Designing a minibinder for an Asgard lipoyl-binding domain-containing protein

The target is a lipoyl-binding domain-containing protein from the Asgard group.

Target sequence: MKRSFRFPENYQYQSTSVWLEDTGRGIFKLGITDYAQHVLDDIISITFPEAGYLIEKDEELVSIDSIEDTLIIMSPIGGKITEINEELRQSPELLNESPYEDGWVLLIEVSSEDDLDQLVDIDEILDQHQDELAESGFADDEDDFDEDSYKDLEDSDSDSDY

Starting binder sequence: SMMKKIVQTLMKITKFLIRKYRKKKLEMEEEGESGEKIQKVKNILQILKPIMLYLKKMKAILNQ

A model of the two together, with the target as the first chain:
């Protein structure tokens, strides 16, 4: 099964795994992509810095644990962490269910706008990572129907007792 | 080693249970089940997640 991963056009990206949204006044919302959450599988925990923390570019920002893997995000920009999504402490599955909306991770007030030059748009991400996204079944436009390449992700969860 | 096999088996069981209850939670939310029933499933997940995190750490130690 081929799957099309969504990358919103209005976001900037550090990688195929991390998006940033410019919210104005030098404040950027950060989260993980639809691609990242799919690769991680069920996410069970996230560790982030406290609000108010001064983060440096390329410093470890968050650690996301899933049932299969761990994703460590190095900060794409230096600045001040102004807010974290506290809901993710109890409901990390929001990262799987709504990576671009309810599953946002944190806000950073950027200290140097020069750090933003390293971010790329959707066209650059698709061009630079064609092979990685093609293995995951990303289609570029008209046919978003996936072949059944993920049928083994379906476990025998029709068991109604818990 | 036997300890590695035990940890791997427990991880497999725990992964299965987490997947089962997350799917059940989503189905219950879509069907509009009561918040009390959904909270029982959330409570089970709150027990399973720390167990999985512990097992992942144990696996990492045993692979040293």
């Amino acid at each position: 099964m081929k799957r099309s991963f969504r990358f919103p056009e209005n976001y900037q990206y550090q990688s195929t795994s991390v998006w940033l949204e410019d919210t104005g006044r030098g404040i950027f919302k950060l989260g993980i992509t639809d691609y990242a959450q799919h690769v991680l599988d069920d996410i069970i925990s996230i560790t982030f810095p406290e609000a108010g923390y001064l983060i440096e570019k390329d410093e470890e920002l968050v650690s996301i644990d899933s049932i299969e893997d761990t994703l460590i995000i190095m900060s794409p920009i230096g600045g001040k962490i102004t807010e974290i999504n506290e809901e993710l402490r109890q409901s990390p599955e929001l990262l799987n269910e709504s990576p671009y909306e309810d599953g946002w991770v944190l806000l950073i007030e950027v200290s140097s706008e020069d750090d933003l030059d390293q971010l790329v748009d959707i066209d650059e991400i698709l061009d630079q990572h064609q092979d990685e996204l093609a293995e995951s079944g990303f289609a570029d436009d008209e046919d978003d129907f996936d072949e059944d390449s993920y049928k083994d992700l379906e476990d025998s969860d029709s068991d109604s007792d818990y | 080693s036997m300890m590695k096999k035990i940890v791997q088996t427990l991880m497999k069981i725990t992964k299965f249970l987490i997947r089962k209850y997350r799917k059940k939670k989503l189905e219950m939310e879509e069907e509009g089940e009561s918040g009390e029933k959904i909270q029982k499933v959330k409570n089970i997940l709150q027990i399973l997640k720390p167990i999985m995190l512990y097992l992942k750490k144990m696996k990492a130690i045993l692979n040293q």

Nothing here is measured in a lab: every structure and every verdict comes from computer prediction.

Design 1. In the event of p.Arg19Glu + p.Lys24Phe, predicted affinity falls below that of the template, the best binder so far, which is kept. Arg19, in the binder's first helix, forms salt bridges with target Asp41 and Glu68 and rests against target Ile67, while binder Lys24 has no lasting contact. The variant cannot be placed reliably on the target. A likely reason is that glutamate brings a negative charge to two acidic loop residues.

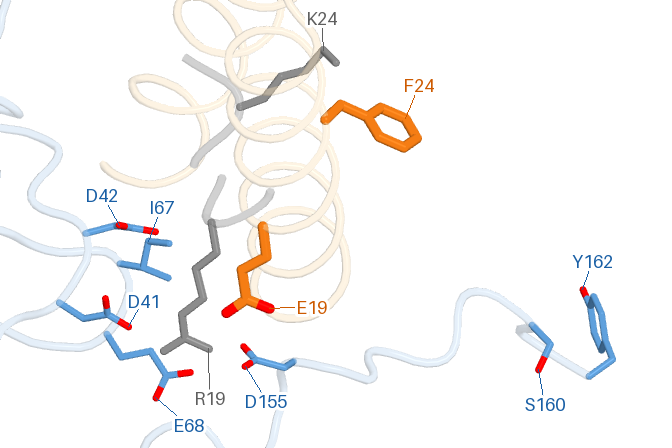
Close-up of p.Arg19Glu + p.Lys24Phe with target Asp41, Ile67, Glu68 and Tyr162, showing old side chains in gray, new ones in orange and target residues in blue. The close-ups each come from a single predicted structure, whose polar contacts are dashed; the description keeps to bonds found in a majority of the models.

Design 2. If p.Arg19Glu + p.Arg22Ser goes ahead, the template is expected to remain the better binder. Binder Arg22, a turn beyond Arg19, lies against target Asp42 and Glu93, forms a salt bridge with Asp42, and hydrogen bonds to Asn96 and the Ile43 backbone. Serine is probably too short to span this network. With the charge at 19 also reversed, no dependable pose emerges.

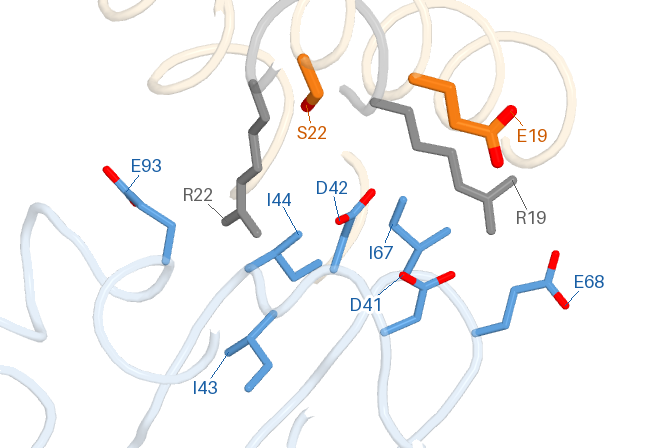
Close-up of p.Arg19Glu + p.Arg22Ser with target Asp41, Asp42, Ile43, Glu68 and Glu93.

Design 3. In the model, p.Lys20Arg + p.Leu53Glu appears to compromise binding severely. Binder Lys20 only grazes target Tyr162, whereas Leu53, in the second helix, sits on the target's strand residues Ser45 and Asp65. The variant's placement is uncertain, but an acid beside Asp65 is a more plausible cause than the conservative change at 20.

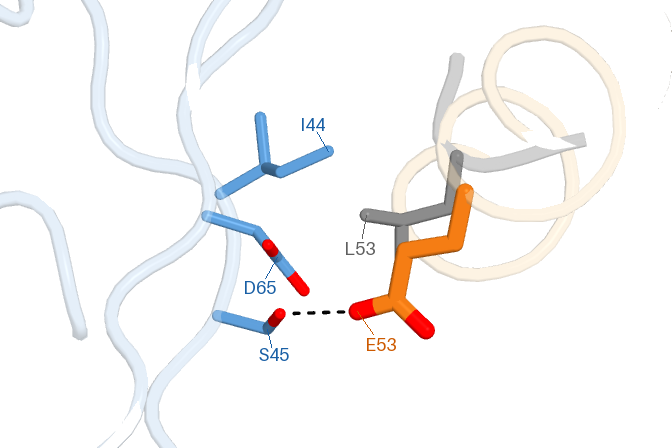
Close-up of p.Leu53Glu with target Ile44, Ser45 and Asp65.

Design 4. When p.Arg19Ala + p.Lys25Glu is applied, predicted contact with the target weakens sharply. Alanine cannot make the salt bridges of binder Arg19, and glutamate replaces a lysine that pairs with target Glu97. The model finds no trustworthy pose. Both mutations take positive charge away from an acidic surface, so either could be responsible.

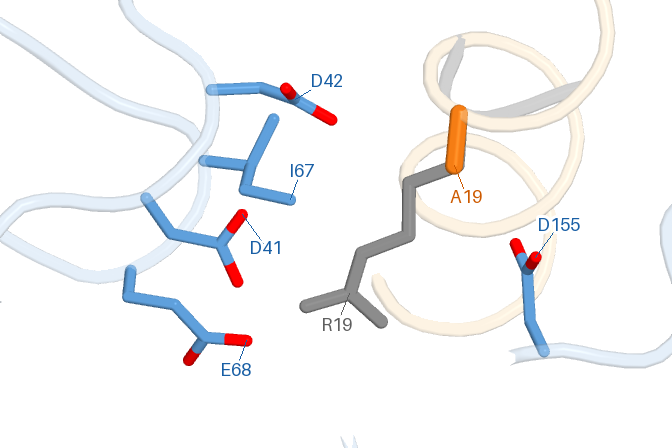
Close-up of p.Arg19Ala, laid onto the template's pose, with target Asp41, Asp42, Ile67 and Glu68.

Design 5. Relative to the template, p.Met52Glu + p.Leu53Ile greatly weakens the predicted association, leaving the pose unresolved. Binder Met52 nestles against target Ile44 and Ile67, a nonpolar patch where a carboxylate would shed water and find no partner. Isoleucine keeps position 53 hydrophobic, but branches closer to the backbone and may fit Ser45 and Asp65 of the target differently.

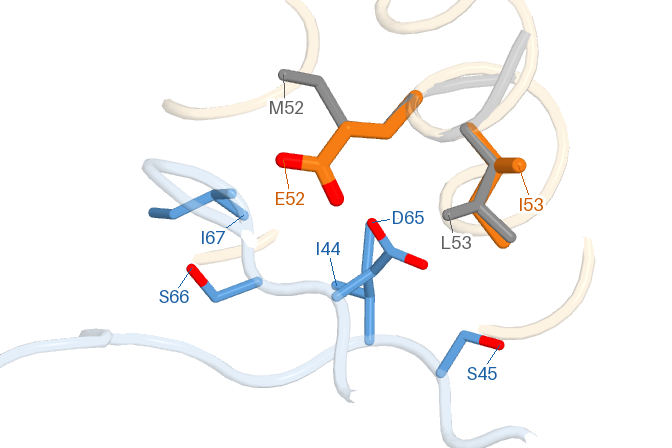
Close-up of p.Met52Glu + p.Leu53Ile, laid onto the template's pose, with target Ile44, Ser45, Asp65 and Ile67.

Design 6. The p.Arg22Ala + p.Lys56Arg variant is compared with the template, and its predicted binding is judged worse. Binder Lys56, in the second helix, pairs with target Asp65 and hydrogen bonds to Thr70 and the backbone of Ser66 and Asp69. Arginine keeps the charge, though its broad, flat tip may not suit a site that surrounds a compact amine. The pose is unreliable, and losing the Arg22 network could explain the result alone.

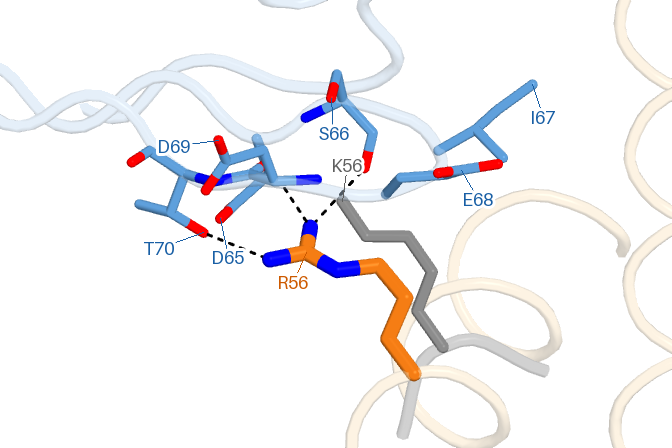
Close-up of p.Lys56Arg with target Asp65, Ser66, Asp69 and Thr70.

Design 7. In the event of p.Phe16His + p.Ile44Val, predicted affinity stays about where it is. Binder positions 16 and 44, one in each helix, make no persistent contact with the target before or after, which probably explains their tolerance. With nothing gained, the template stays.

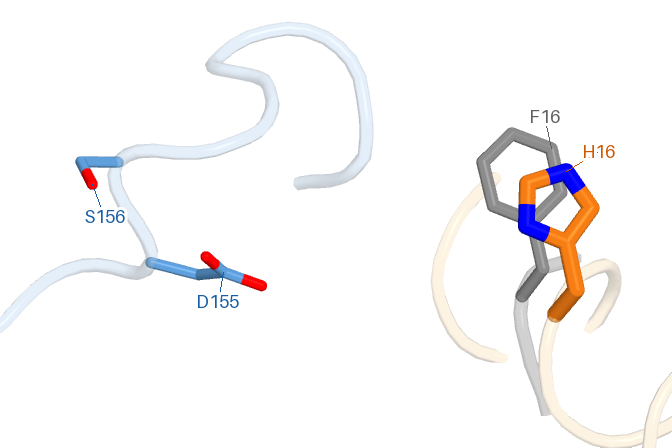
Close-up of p.Phe16His with target Asp155 and Ser156.

Design 8. If p.Arg19Tyr + p.Leu53Met goes ahead, the template is predicted to be the better binder by far. Tyrosine has no charge to offer target Asp41 and Glu68, and methionine puts a flexible, unbranched chain where leucine meets target Ser45 and Asp65. No credible pose is found. Retaining bulk at 19 and hydrophobicity at 53 seems insufficient.

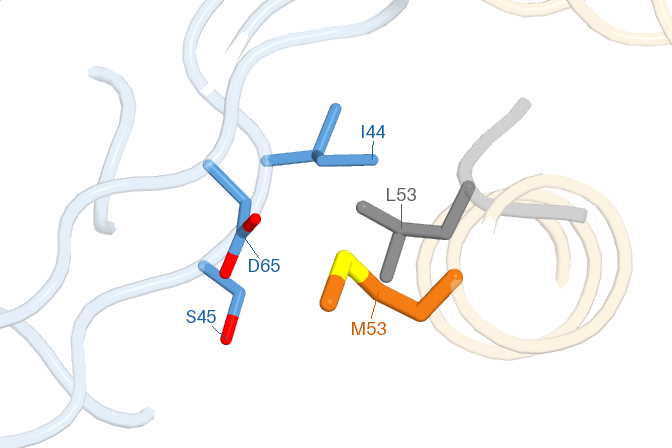
Close-up of p.Leu53Met with target Ile44, Ser45 and Asp65.

Design 9. According to the prediction, p.Arg22Gln + p.Lys23Arg compromises binding, and the variant has no well-defined placement. Binder Lys23 has no regular partner on the target, so suspicion falls on position 22. Glutamine can donate hydrogen bonds, but it is shorter than arginine and cannot form the salt bridge to target Asp42.

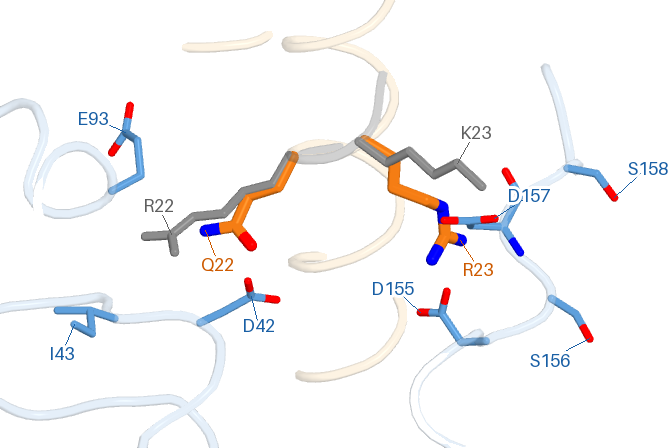
Close-up of p.Arg22Gln + p.Lys23Arg, laid onto the template's pose, with target Asp42, Ile43, Glu93 and Asp155.

Design 10. When p.Arg22Asn + p.Lys25Leu is applied, the modelled hold on the target should weaken. These first-helix residues supply the salt bridges to target Asp42 and Glu97, and both replacements are neutral. The pose is again uncertain. We can infer that a short amide and a hydrophobe together serve this acidic surface poorly.

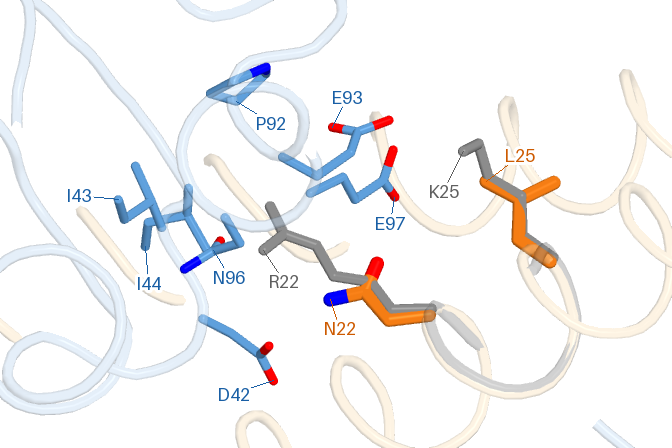
Close-up of p.Arg22Asn + p.Lys25Leu, laid onto the template's pose, with target Asp42, Glu93, Asn96 and Glu97.

Design 11. Relative to the template, p.Arg22Lys + p.Lys56Tyr weakens the computed association greatly, with no secure pose. Lysine preserves the charge at binder position 22, but lacks the branched tip that lets arginine bond to several partners at once. Tyrosine at 56 puts a neutral ring where an amine meets target Asp65 and the nearby backbone. Either change may disrupt a polar anchor.

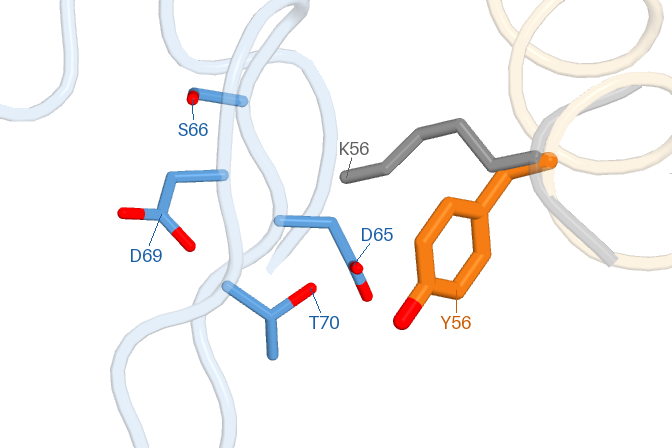
Close-up of p.Lys56Tyr, laid onto the template's pose, with target Asp65, Ser66, Asp69 and Thr70.

Design 12. The p.Gln46Met + p.Leu53Phe variant is set against the template, and its predicted binding is judged much worse. Binder Gln46, in the second helix, only brushes target Gln90, while a rigid ring at 53 may crowd target Ser45 and Asp65. No reliable pose is available to check this. Still, losses with acidic, branched, flexible and aromatic replacements suggest that leucine's particular shape matters.

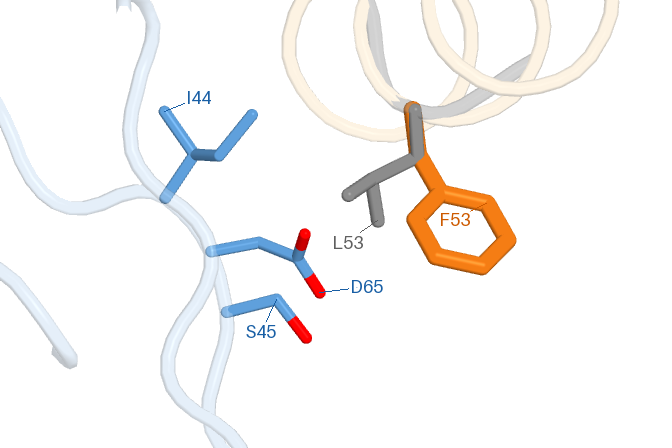
Close-up of p.Leu53Phe with target Ile44, Ser45 and Asp65.

Design 13. In the event of p.Lys20Val + p.Arg22Val, predicted affinity decreases and the placement becomes doubtful. Binder Lys20 has only its faint touch on target Tyr162 to lose. Valine at 22, however, can neither pair with target Asp42 nor hydrogen bond through its side chain. Valine also favors helices less than either original residue.

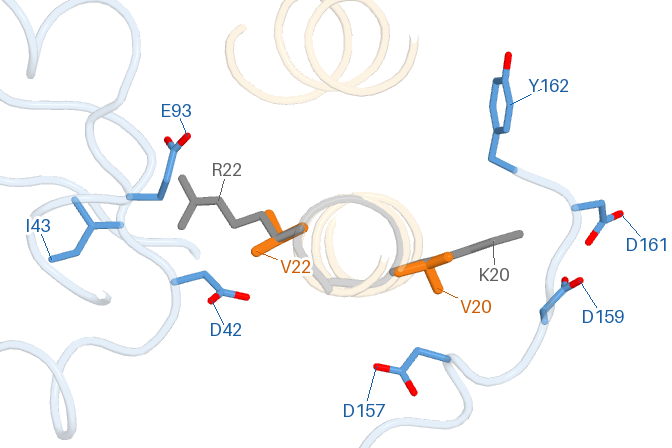
Close-up of p.Lys20Val + p.Arg22Val, laid onto the template's pose, with target Asp42, Ile43, Glu93 and Tyr162.

Design 14. If p.Arg19Lys + p.Lys23Arg goes ahead, the template is predicted to be outperformed. Binder Lys19 keeps the salt bridge to target Asp41 and the contact with Ile67, but trades Glu68 for Asp42. Position 23 still has no steady partner. Unlike glutamate, alanine and tyrosine, lysine preserves the charge at 19, and its compact tip may suit the adjacent aspartates, although neither mutation is tested alone. This variant becomes the template.

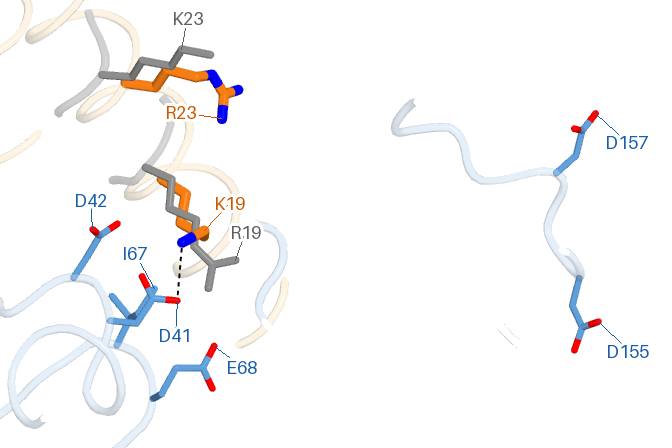
Close-up of p.Arg19Lys + p.Lys23Arg with target Asp41, Asp42, Ile67 and Glu68.

Design 15. In the model, p.Lys49Tyr + p.Met58Ile appears to boost binding greatly. Lys49, in the binder's second helix, leans on target Ile44 and forms a salt bridge with Glu93. Tyr49 keeps Ile44, adds packing on Pro92 and hydrogen bonds to Glu93, so it seems to suit a site that is partly nonpolar and partly acidic. The pose also shifts. Binder Lys25 gains packing on Glu93 and a salt bridge to Glu97, Lys19 moves from Ile67 onto Asp42, and Ile18 leaves target Ile44. Position 58 makes no lasting contact either way, making tyrosine the likelier cause, though an indirect effect of Ile58 remains possible. Both mutations enter the template.

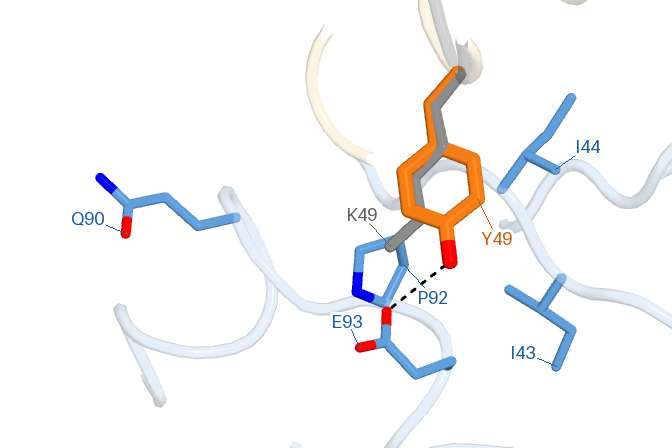
Close-up of p.Lys49Tyr, with the old binder laid onto the new pose, showing target Ile44, Pro92 and Glu93.

Design 16. When p.Phe16Asn + p.Met52Tyr is applied, predicted contact with the target weakens sharply, so the template is kept. Binder position 16 remains out of steady contact. Tyr52 still covers target Ile44 and Ile67 and even adds a hydrogen bond to the Ile67 backbone. Elsewhere, binder Lys19 stops packing on Asp42, and Lys56 loses both its contact with Ile67 and its bond to the Asp69 backbone. The larger ring may unsettle the fit, so a local gain can come with losses across the interface.

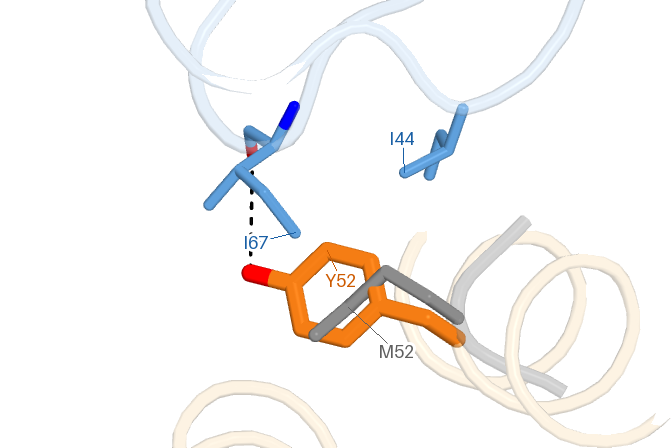
Close-up of p.Met52Tyr with target Ile44 and Ile67.

Design 17. Relative to the template, p.Thr9Ile + p.Arg23Lys leaves the predicted association essentially unaltered, and it is not adopted. Binder position 9 has no steady contact in either form. Arg23 lies near the like-charged target Lys151, and Lys23 does not, yet no benefit follows. This near-neutral reversal suggests that Lys19 accounts for the gain in design 14.

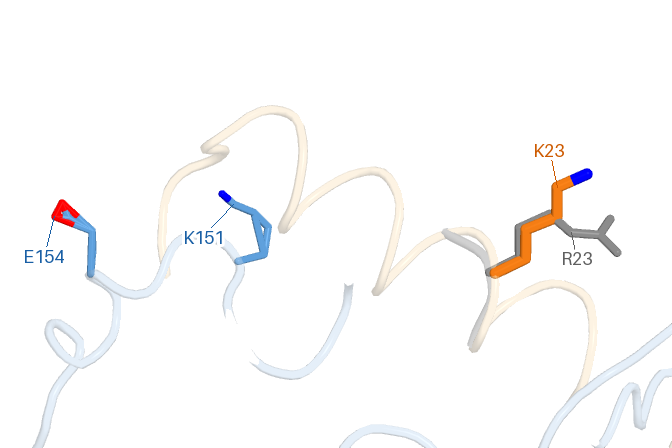
Close-up of p.Arg23Lys with target Lys151 and Glu154.

Design 18. The p.Lys20Gln + p.Gln46Met variant is weighed against the template, and its predicted binding is judged equivalent. Binder position 20 has no stable contact, and Met46 rests on target Gln90 just as glutamine does. Binder Lys42 gains a hydrogen bond to target Ser91, while Lys19 and Lys56 lose packing on Asp42 and Ile67, respectively. The template stays. The tolerance of Met46 here points to Phe53 as the problem in design 12.

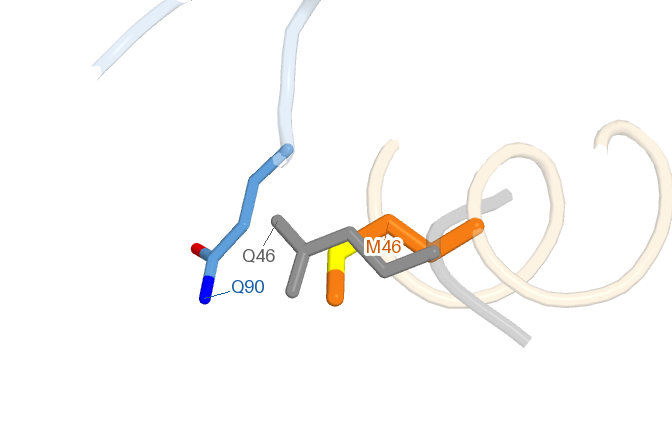
Close-up of p.Gln46Met with target Gln90.

The best binder overall is design 15, carrying p.Arg19Lys + p.Lys23Arg + p.Lys49Tyr + p.Met58Ile. It is predicted to bind far better than the starting design, and its interface is modelled with confidence.

Final binder sequence: SMMKKIVQTLMKITKFLIKKYRRKKLEMEEEGESGEKIQKVKNILQILYPIMLYLKKIKAILNQ

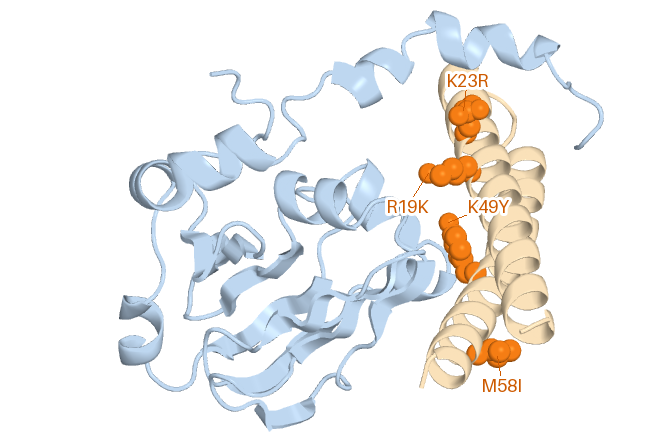
The whole final complex, with the target in pale blue, the binder in pale orange and side chains that differ from the start as orange spheres.

On the binder's first helix, the predictions favor positive side chains facing the target's acids: Lys15 at Glu68, Lys19 at Asp41 and Asp42, and Lys25 at Glu93 and Glu97. Position 22 appears to need arginine specifically, to engage target Asp42, Asn96 and the Ile43 backbone together.

On the second helix, they favor Tyr49, with a ring for target Ile44 and Pro92 and a hydroxyl for Glu93. Met52 and Leu53 supply moderately sized hydrophobic chains over target Ile44, Ile67, Ser45 and Asp65, and Lys56 offers a compact charge to Asp65 and the adjoining loop backbone. Binder positions 9, 20, 23, 44 and 46 look tolerant of the changes tried.

The predictions argue against acidic or neutral residues at 19 and 25, acids or aromatic rings at 52 and 53, and even conservative replacements of Arg22, Leu53 or Lys56. Because the mutations come in pairs, each single-position preference remains an inference.